User: The target is a Clostridia restriction endonuclease type IV Mrr domain-containing protein: MGEVTRILAALKTVRPSPTCEEYDLHHLVAQALEKAGIPFTHEAHLEKGARIDFLAGTIGIEVKKRAARATIMKQIGRYLDSASVSCLIVATRHGVDLPAKLHGKPVYTVCLSRNWGIAI

The starting antibody Fv, with heavy (HC) and light (LC) chains each numbered sequentially, is: VH: EVQLVESGGGLVQPGGSLRLSCVASGFTFSDYGFNWVRQAPGKGLEWLSYIDDDSRDIYYADSVKGRFTISRDNAKNSMYLQMNSLRAEDTAVYYCVRDLPLETELSEEDTENSWGQGTLVTVSS VL: DIVMTQSPLSLPVTPGEPASISCRSSQSFGPVLAKFIDWYLQKPGQSPQLLIYLLSKRASGVPDRFSGSGSGTDFTLKISRVEAEDVGVYYCMQAYDNPTFGQGTRLEIK

This is the structural model for those sequences.
């Protein structure tokens, strides 16, 4: 998708410091999306009380300092069950391996720490 | 070195309540999610609950949902389990367990032993 | 819930010999999801400790005689040469959904 590609490109400009907390990561992501001219809702409400970090059109973005092993699949599955979400981008400080599809919808991953290795 | 120390176990009657605490040291507490896991005497392991680093995502096993409440206080490096409406089948050693991150590149600290010593809860008339 | 079934439940081993513990899941895992399989060791009188994570990676301080593998519904922990310090109960665990553990395999020196 062209819009997903634009969002992924924006996220690749995010350069978190080693001491960034999850709140700081949200701020950096918001700035990157704004700079790229991508409209979004921060802390978007979904069905059944679920709340996703960012929603840009129907593209969900979840930002985590660390992916939780015990519950990550349940969390992202809940977002993908929403009719408001057509695909999900999971942005974490360090890389994770997630299925490319879950609940019939695409899943993308971004390793924010790897961005330091990219000359910009 | 990672250290997790549970406390608050003891003897309680059926229908009673108990609050378990877990105090952590040797790592940045706010970087991790946490689990409660129990082991009935002579039995295997049962996962009970999870809380993420900022208390936004909380999950429970069906066996304890509605009776147990997990919480954390990052300023005190502490996690808690409030147990209400206790039953005989809740008799177990309760472990505080630091969640293992899913990242493909983990540090030695991330994979260090991260279970507490456990605290015994006995529910008996 | 995903059921994890271990075999054998009791495993007497002569020191220096290899050992193998099987874990079968009630749900098939593809290659990415198989990385949600971990192994724990509970030595006598101790709490469990992480042994293998992400299917095949050894936790900090775990000797290279321990290895994990598997795919689909079948997962295996192998010990190439059992030592006396390896006695205890071994648990497989899946973290794909609400975590569930196998019943445990008690490894004893005979």
């Amino acid at each position: 998708m062209g819009e997903v590609t634009r969002i992924l490109a924006a996220l690749k400009t995010v350069r978190p410091s080693p001491t960034c907390e999850e709140y700081d990561l949200h701020h950096l992501v918001a700035q990157a999306l704004e700079k790229a001219g991508i409209p979004f809702t921060h802390e978007a409400h979904l069905e059944k009380g679920a709340r996703i970090d960012f929603l840009a059109g129907t593209i969900g973005i979840e930002v985590k300092k660390r992916a939780a092993r015990a519950t990550i699949m349940k969390q992202i599955g809940r977002y993908l069950d929403s009719a408001s979400v057509s695909c999900l981008i999971v942005a974490t400080r360090h890389g994770v391996d997630l299925p490319a599809k879950l609940h019939g919808k695409p899943v993308y991953t971004v390793c924010l720490s790897r961005n330091w290795g990219i000359a910009i | 070195e990672v250290q997790l120390v549970e406390s608050g176990g003891g003897l309680v009657q059926p229908g009673g309540s108990l609050r378990l605490s877990c105090v952590a040291s040797g790592f940045t507490f706010s970087d991790y999610g946490f689990n409660w896991v129990r082991q009935a005497p002579g039995k295997g392991l049962e996962w009970l609950s999870y809380i993420d680093d900022d208390s936004r995502d909380i999950y429970y096993a069906d066996s304890v949902k509605g009776r147990f409440t997990i919480s954390r206080d990052n300023a005190k490096n502490s996690m808690y389990l409030q147990m209400n409406s206790l039953r005989a089948e809740d008799t177990a050693v309760y472990y505080c367990v630091r969640d293992l991150p899913l990242e493909t590149e983990l540090s030695e600290e991330d994979t260090e032993n991260s279970w507490g010593q456990g605290t015994l809860v006995t529910v008996s008339s | 819930d995903i059921v994890m079934t271990q075999s054998p439940l009791s495993l007497p081993v002569t020191p220096g010999e290899p050992a193998s513990i099987s874990c079968r899941s009630s749900q098939s895992f593809g290659p990415v999801l198989a990385k949600f399989i971990d192994w724990y060791l509970q030595k006598p009188g101790q709490s469990p400790q992480l042994l293998i994570y992400l299917l095949s990676k050894r936790a900090s301080g775990v000797p290279d005689r321990f290895s994990g593998s598997g795919s689909g519904t079948d997962f295996t922990l192998k010990i190439s040469r059992v030592e006396a310090e390896d006695v205890g109960v071994y648990y497989c665990m899946q973290a794909y959904d609400n975590p569930t553990f196998g019943q445990g395999t008690r490894l004893e020196i005979k």

Expert: Every structure and binding outcome here is predicted rather than measured.

User: The first candidate changes HC tyrosine 50 to methionine, LC phenylalanine 36 to arginine and LC aspartate 38 to asparagine. On the target, Tyr50 touches Ala68 and Thr71, Phe36 touches Ile72 and Met73, and Asp38 salt-bridges Arg69. Is it better, worse or the same?

Expert: Far worse, with no reliable pose predicted. Lost packing and charge pairing may both contribute.

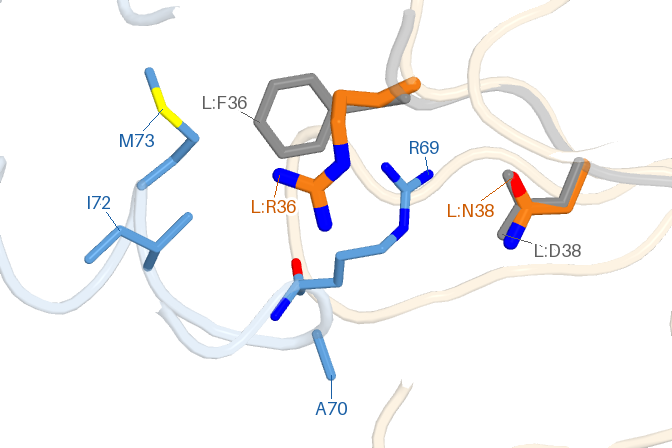
LC phenylalanine 36 to arginine and aspartate 38 to asparagine, old side chains gray and new orange, with target Arg69, Ala70, Ile72 and Met73 blue. Each close-up shows one of several predicted models, with close polar atoms joined by dashes; only those that persist from model to model count as bonds in the text.

User: Take LC aspartate 38 to asparagine alone, opposite target Arg69. Keep, cut or indifferent?

Expert: Cut; predicted binding worsens sharply, leaving no dependable pose. Asparagine is similar in size but neutral, so the charge probably matters.

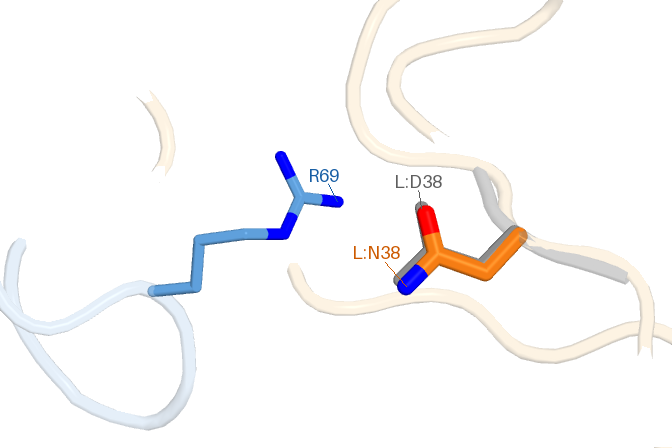
LC aspartate 38 to asparagine, overlaid on the earlier pose beside target Arg69.

User: Next come HC tyrosine 50 to tryptophan, HC glutamate 103 to arginine and LC tyrosine 96 to arginine. The originals respectively touch target Ala68 and Thr71, Arg66 and His94, and Met73. Is this stickier?

Expert: No, much less sticky in the prediction, with no clear placement. HC Arg103 could repel target Arg66, replacing a salt bridge, but no edit is isolated.

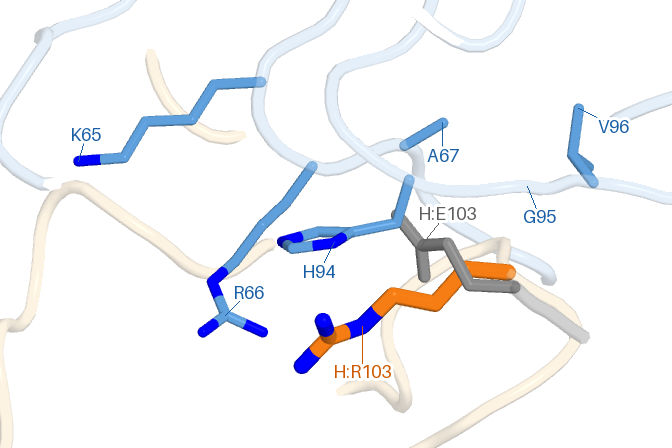
HC glutamate 103 to arginine, near target Arg66 and His94.

User: How do HC proline 101 to arginine, LC phenylalanine 36 to leucine and LC aspartate 97 to tryptophan compare? The proline meets target Arg66, the phenylalanine meets Ile72 and Met73, and the aspartate grazes Ala70 and Lys74.

Expert: Far worse, and the modelled complex is uncertain. Added positive charge near target Arg66, a lost aromatic contact or tryptophan's bulk could be responsible.

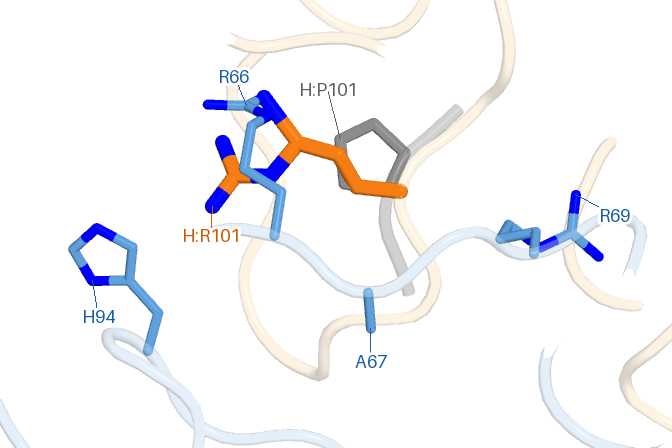
HC proline 101 to arginine, near target Arg66, Ala67 and Arg69.

User: Give me a call on LC lysine 35 to glutamate. The lysine salt-bridges target Asp97, and its backbone hydrogen-bonds to target Arg69.

Expert: Cut; expected binding falls steeply, without a credible pose. The reversal likely turns attraction to target Asp97 into repulsion.

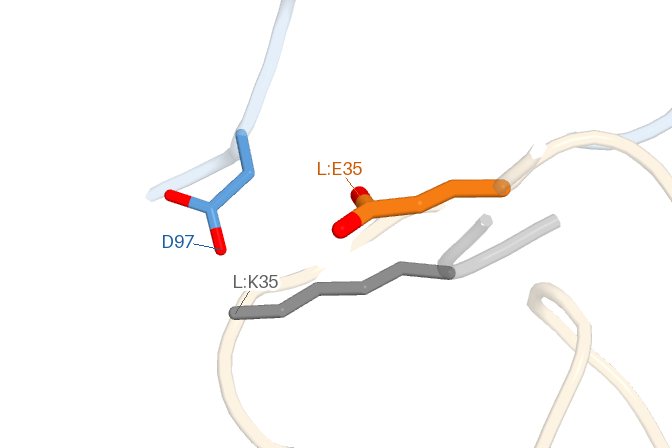
LC lysine 35 to glutamate, beside target Asp97.

User: Do HC arginine 56 to isoleucine, HC leucine 100 to tryptophan and LC aspartate 38 to threonine make it stickier? The arginine pairs with target Glu43 and Asp53, near Arg51; the others contact target Arg69.

Expert: No, it is predicted to be far less sticky, with no trustworthy contacts. Lost salt bridges are a plausible cause. The start remains the working design.

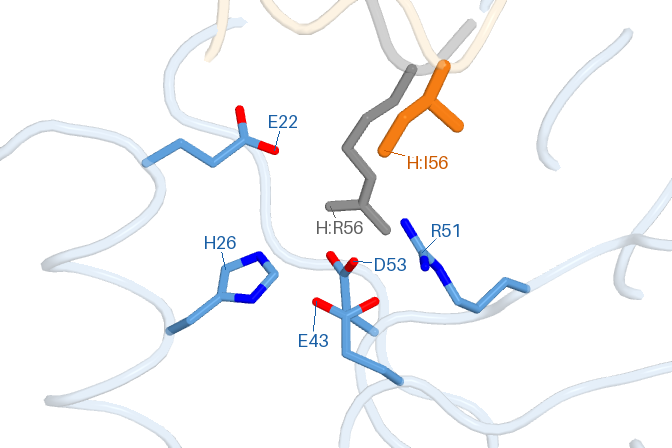
HC arginine 56 to isoleucine, overlaid on the earlier pose near target Glu43, Arg51 and Asp53.

User: Is HC leucine 102 to phenylalanine better, worse or the same? The leucine rests against target Ala67 and Arg69, sharing a backbone hydrogen bond with Ala67.

Expert: Far better by prediction, and it becomes the working design. Phe102 keeps the backbone bond and Arg69 contact while reaching target Val96. LC Ala95 and the LC Phe36 backbone also engage Arg69. The larger ring probably fills the space between two target loops better.

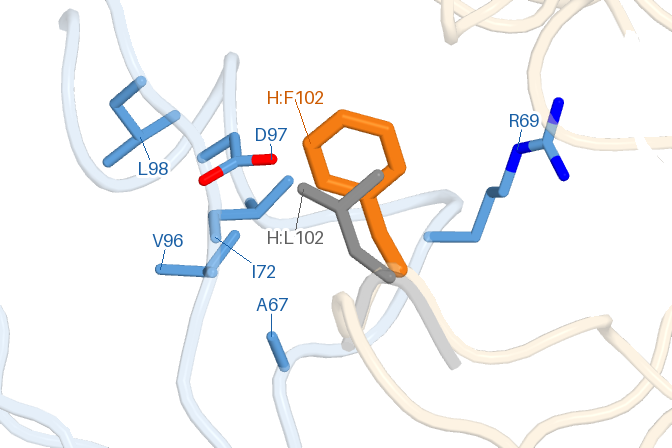
HC leucine 102 to phenylalanine, among target Ala67, Arg69 and Val96.

User: HC Asp99 hydrogen-bonds to the target backbone at Arg69 and Ala70. Keep or cut HC aspartate 99 to glutamate?

Expert: Indifferent; computed binding is about flat, so the working design stands. Glutamate retains those bonds and leans against target Ala68 and Arg69. Hydrogen bonds elsewhere are both gained and lost, perhaps cancelling any benefit.

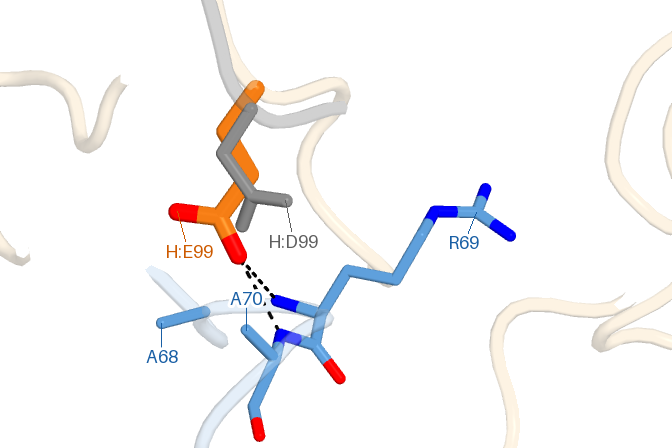
HC aspartate 99 to glutamate, beside target Ala68, Arg69 and Ala70.

User: Consider HC glutamate 103 to aspartate, HC aspartate 110 to glutamate and LC asparagine 98 to aspartate. Both HC residues salt-bridge target Arg66, with Glu103 also contacting Ala67 and His94; the asparagine hydrogen-bonds to target Lys74. Stickier?

Expert: Yes, stickier as modelled, and all three carry forward. LC Asp98 now salt-bridges target Lys74. HC Glu110 keeps its bridge to target Arg66, while HC Asp103 gives one up and HC Asp31 gains one. Better charge pairing may explain the shared gain.

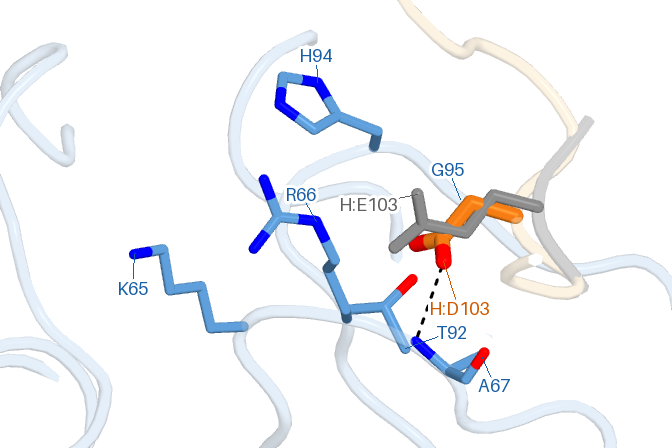
HC glutamate 103 to aspartate, near target Arg66, Ala67 and His94.

User: Now take HC aspartate 99 to glutamate, HC glutamate 105 to asparagine and LC alanine 95 to serine. The aspartate bonds to target Arg69's backbone, Glu105 brushes target His94, and the alanine touches Arg69. Better, worse or the same?

Expert: Better in the prediction, so this becomes the working design. HC Glu99 hydrogen-bonds to the target backbone at Arg69 and Ala70, HC Asn105 does so at His94, and LC Ser95 bonds to Arg69. The added bonds probably help, though Glu99 alone makes little difference in the earlier candidate.

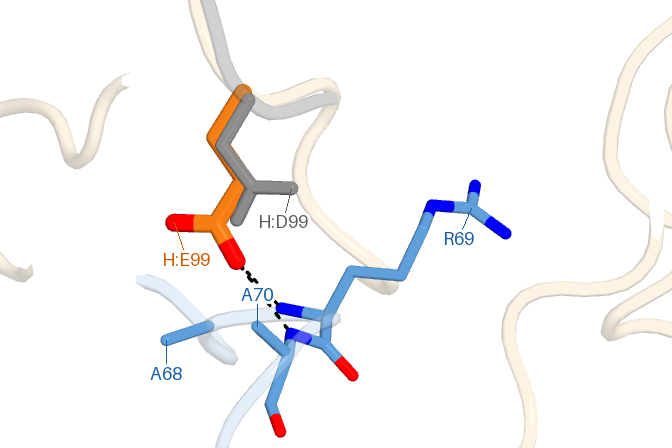
HC aspartate 99 to glutamate, with target Ala68, Arg69 and Ala70.

User: What is the call on HC phenylalanine 102 to leucine, HC aspartate 103 to glutamate and LC valine 32 to serine? Phe102 contacts target Ala67, Arg69 and Val96; Asp103 contacts Arg66, Ala67 and His94; Val32 contacts Asp97, Leu98 and Pro99.

Expert: Cut; predicted binding drops greatly, and no convincing pose emerges. Losing the ring likely hurts, and polar serine may suit valine's patch poorly.

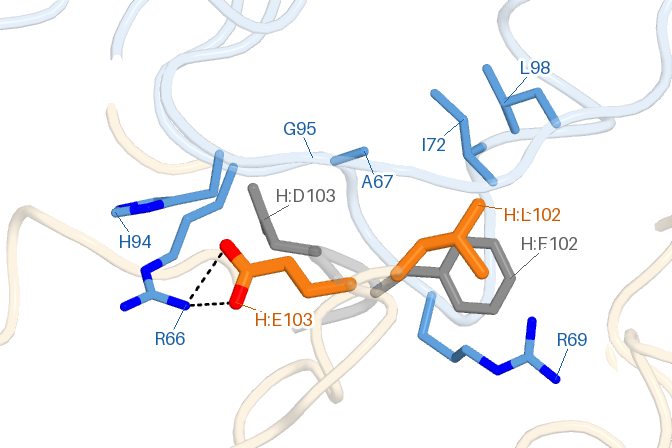
HC phenylalanine 102 to leucine and aspartate 103 to glutamate, near target Arg66, Ala67, Arg69 and His94.

User: Does LC aspartate 38 to glutamine, at the salt bridge with target Arg69, make the binder stickier?

Expert: No, far less sticky by prediction, with its placement unresolved. Like asparagine, this neutral amide apparently cannot replace the charge.

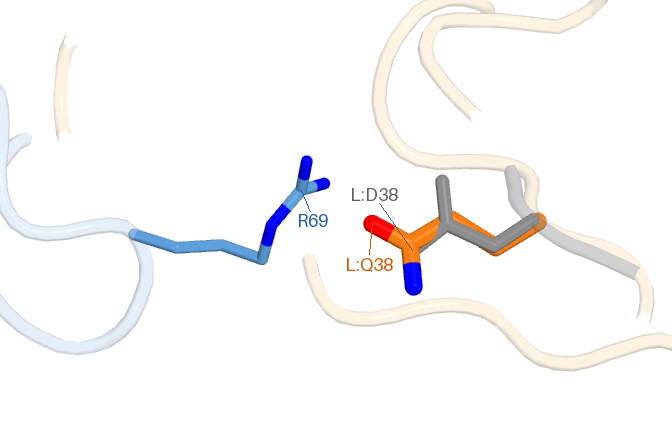
LC aspartate 38 to glutamine, overlaid on the earlier pose beside target Arg69.

User: How do HC tyrosine 50 to glutamine, LC leucine 33 to phenylalanine and LC phenylalanine 36 to asparagine compare? The current residues respectively touch target Ala70 and Thr71, Met73 and Pro99, and Arg69 and Met73.

Expert: Far worse, with no reliable complex predicted. Swapping two aromatics for amides may strip away packing, though crowding at LC position 33 is also possible.

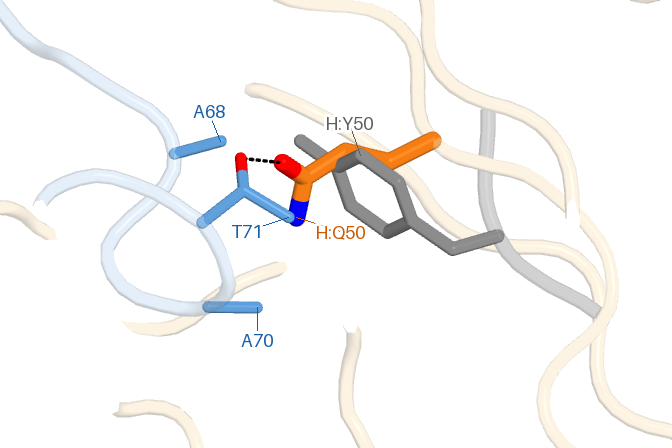
HC tyrosine 50 to glutamine, near target Ala68, Ala70 and Thr71.

User: Keep or cut HC tyrosine 59 to asparagine, LC leucine 33 to tyrosine and LC aspartate 38 to asparagine? Tyr59 lies against target Thr71 and Lys74, Leu33 against Met73 and Pro99, and Asp38 pairs with Arg69.

Expert: Cut; modelled binding is much weaker and the pose uncertain. Losing LC Asp38 could suffice, so the other edits cannot be judged.

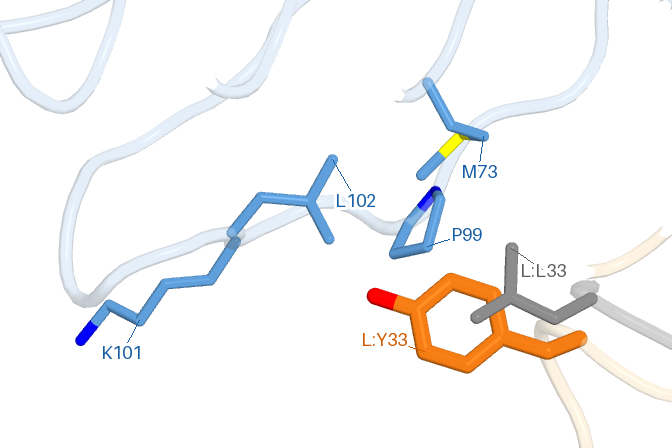
LC leucine 33 to tyrosine, overlaid on the earlier pose near target Met73 and Pro99.

User: Which design comes out best?

Expert: The working design, predicted to bind far better than the start, with a confident interface: VH: EVQLVESGGGLVQPGGSLRLSCVASGFTFSDYGFNWVRQAPGKGLEWLSYIDDDSRDIYYADSVKGRFTISRDNAKNSMYLQMNSLRAEDTAVYYCVRELPFDTNLSEEETENSWGQGTLVTVSS VL: DIVMTQSPLSLPVTPGEPASISCRSSQSFGPVLAKFIDWYLQKPGQSPQLLIYLLSKRASGVPDRFSGSGSGTDFTLKISRVEAEDVGVYYCMQSYDDPTFGQGTRLEIK

It carries HC Glu99, Phe102, Asp103, Asn105 and Glu110, plus LC Ser95 and Asp98.

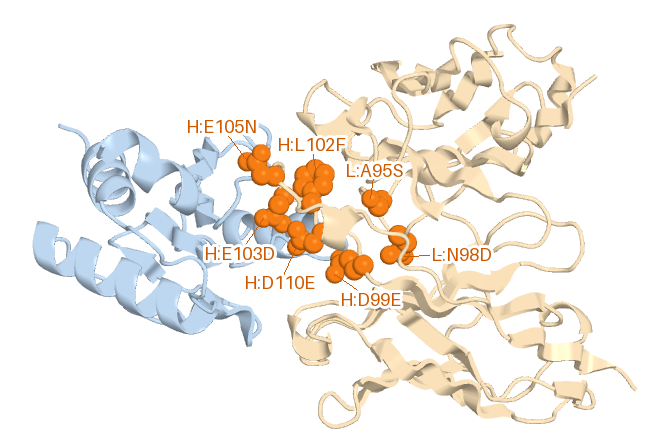
The final complex, target pale blue and binder pale orange, with changed side chains as orange spheres.

User: What does this target want from a binder?

Expert: The predictions favor surrounding target Arg69 with an acid, LC Asp38, and an aromatic ring, HC Phe102, while positive LC Lys35 faces target Asp97. Single edits support each of these.

Combined edits suggest acids at HC 110 and LC 98 for target Arg66 and Lys74, and hydrogen-bonding side chains at HC 105 and LC 95 for target His94 and Arg69. More tentatively, they favor preserving the hydrophobic packing of LC Val32, Leu33 and Phe36 around target Met73 and Pro99, and of HC Tyr50 and Tyr59 at target Thr71.

The predictions argue against neutralizing LC Asp38, reversing the charge of LC Lys35 and, less certainly, adding arginines beside the target's basic loop.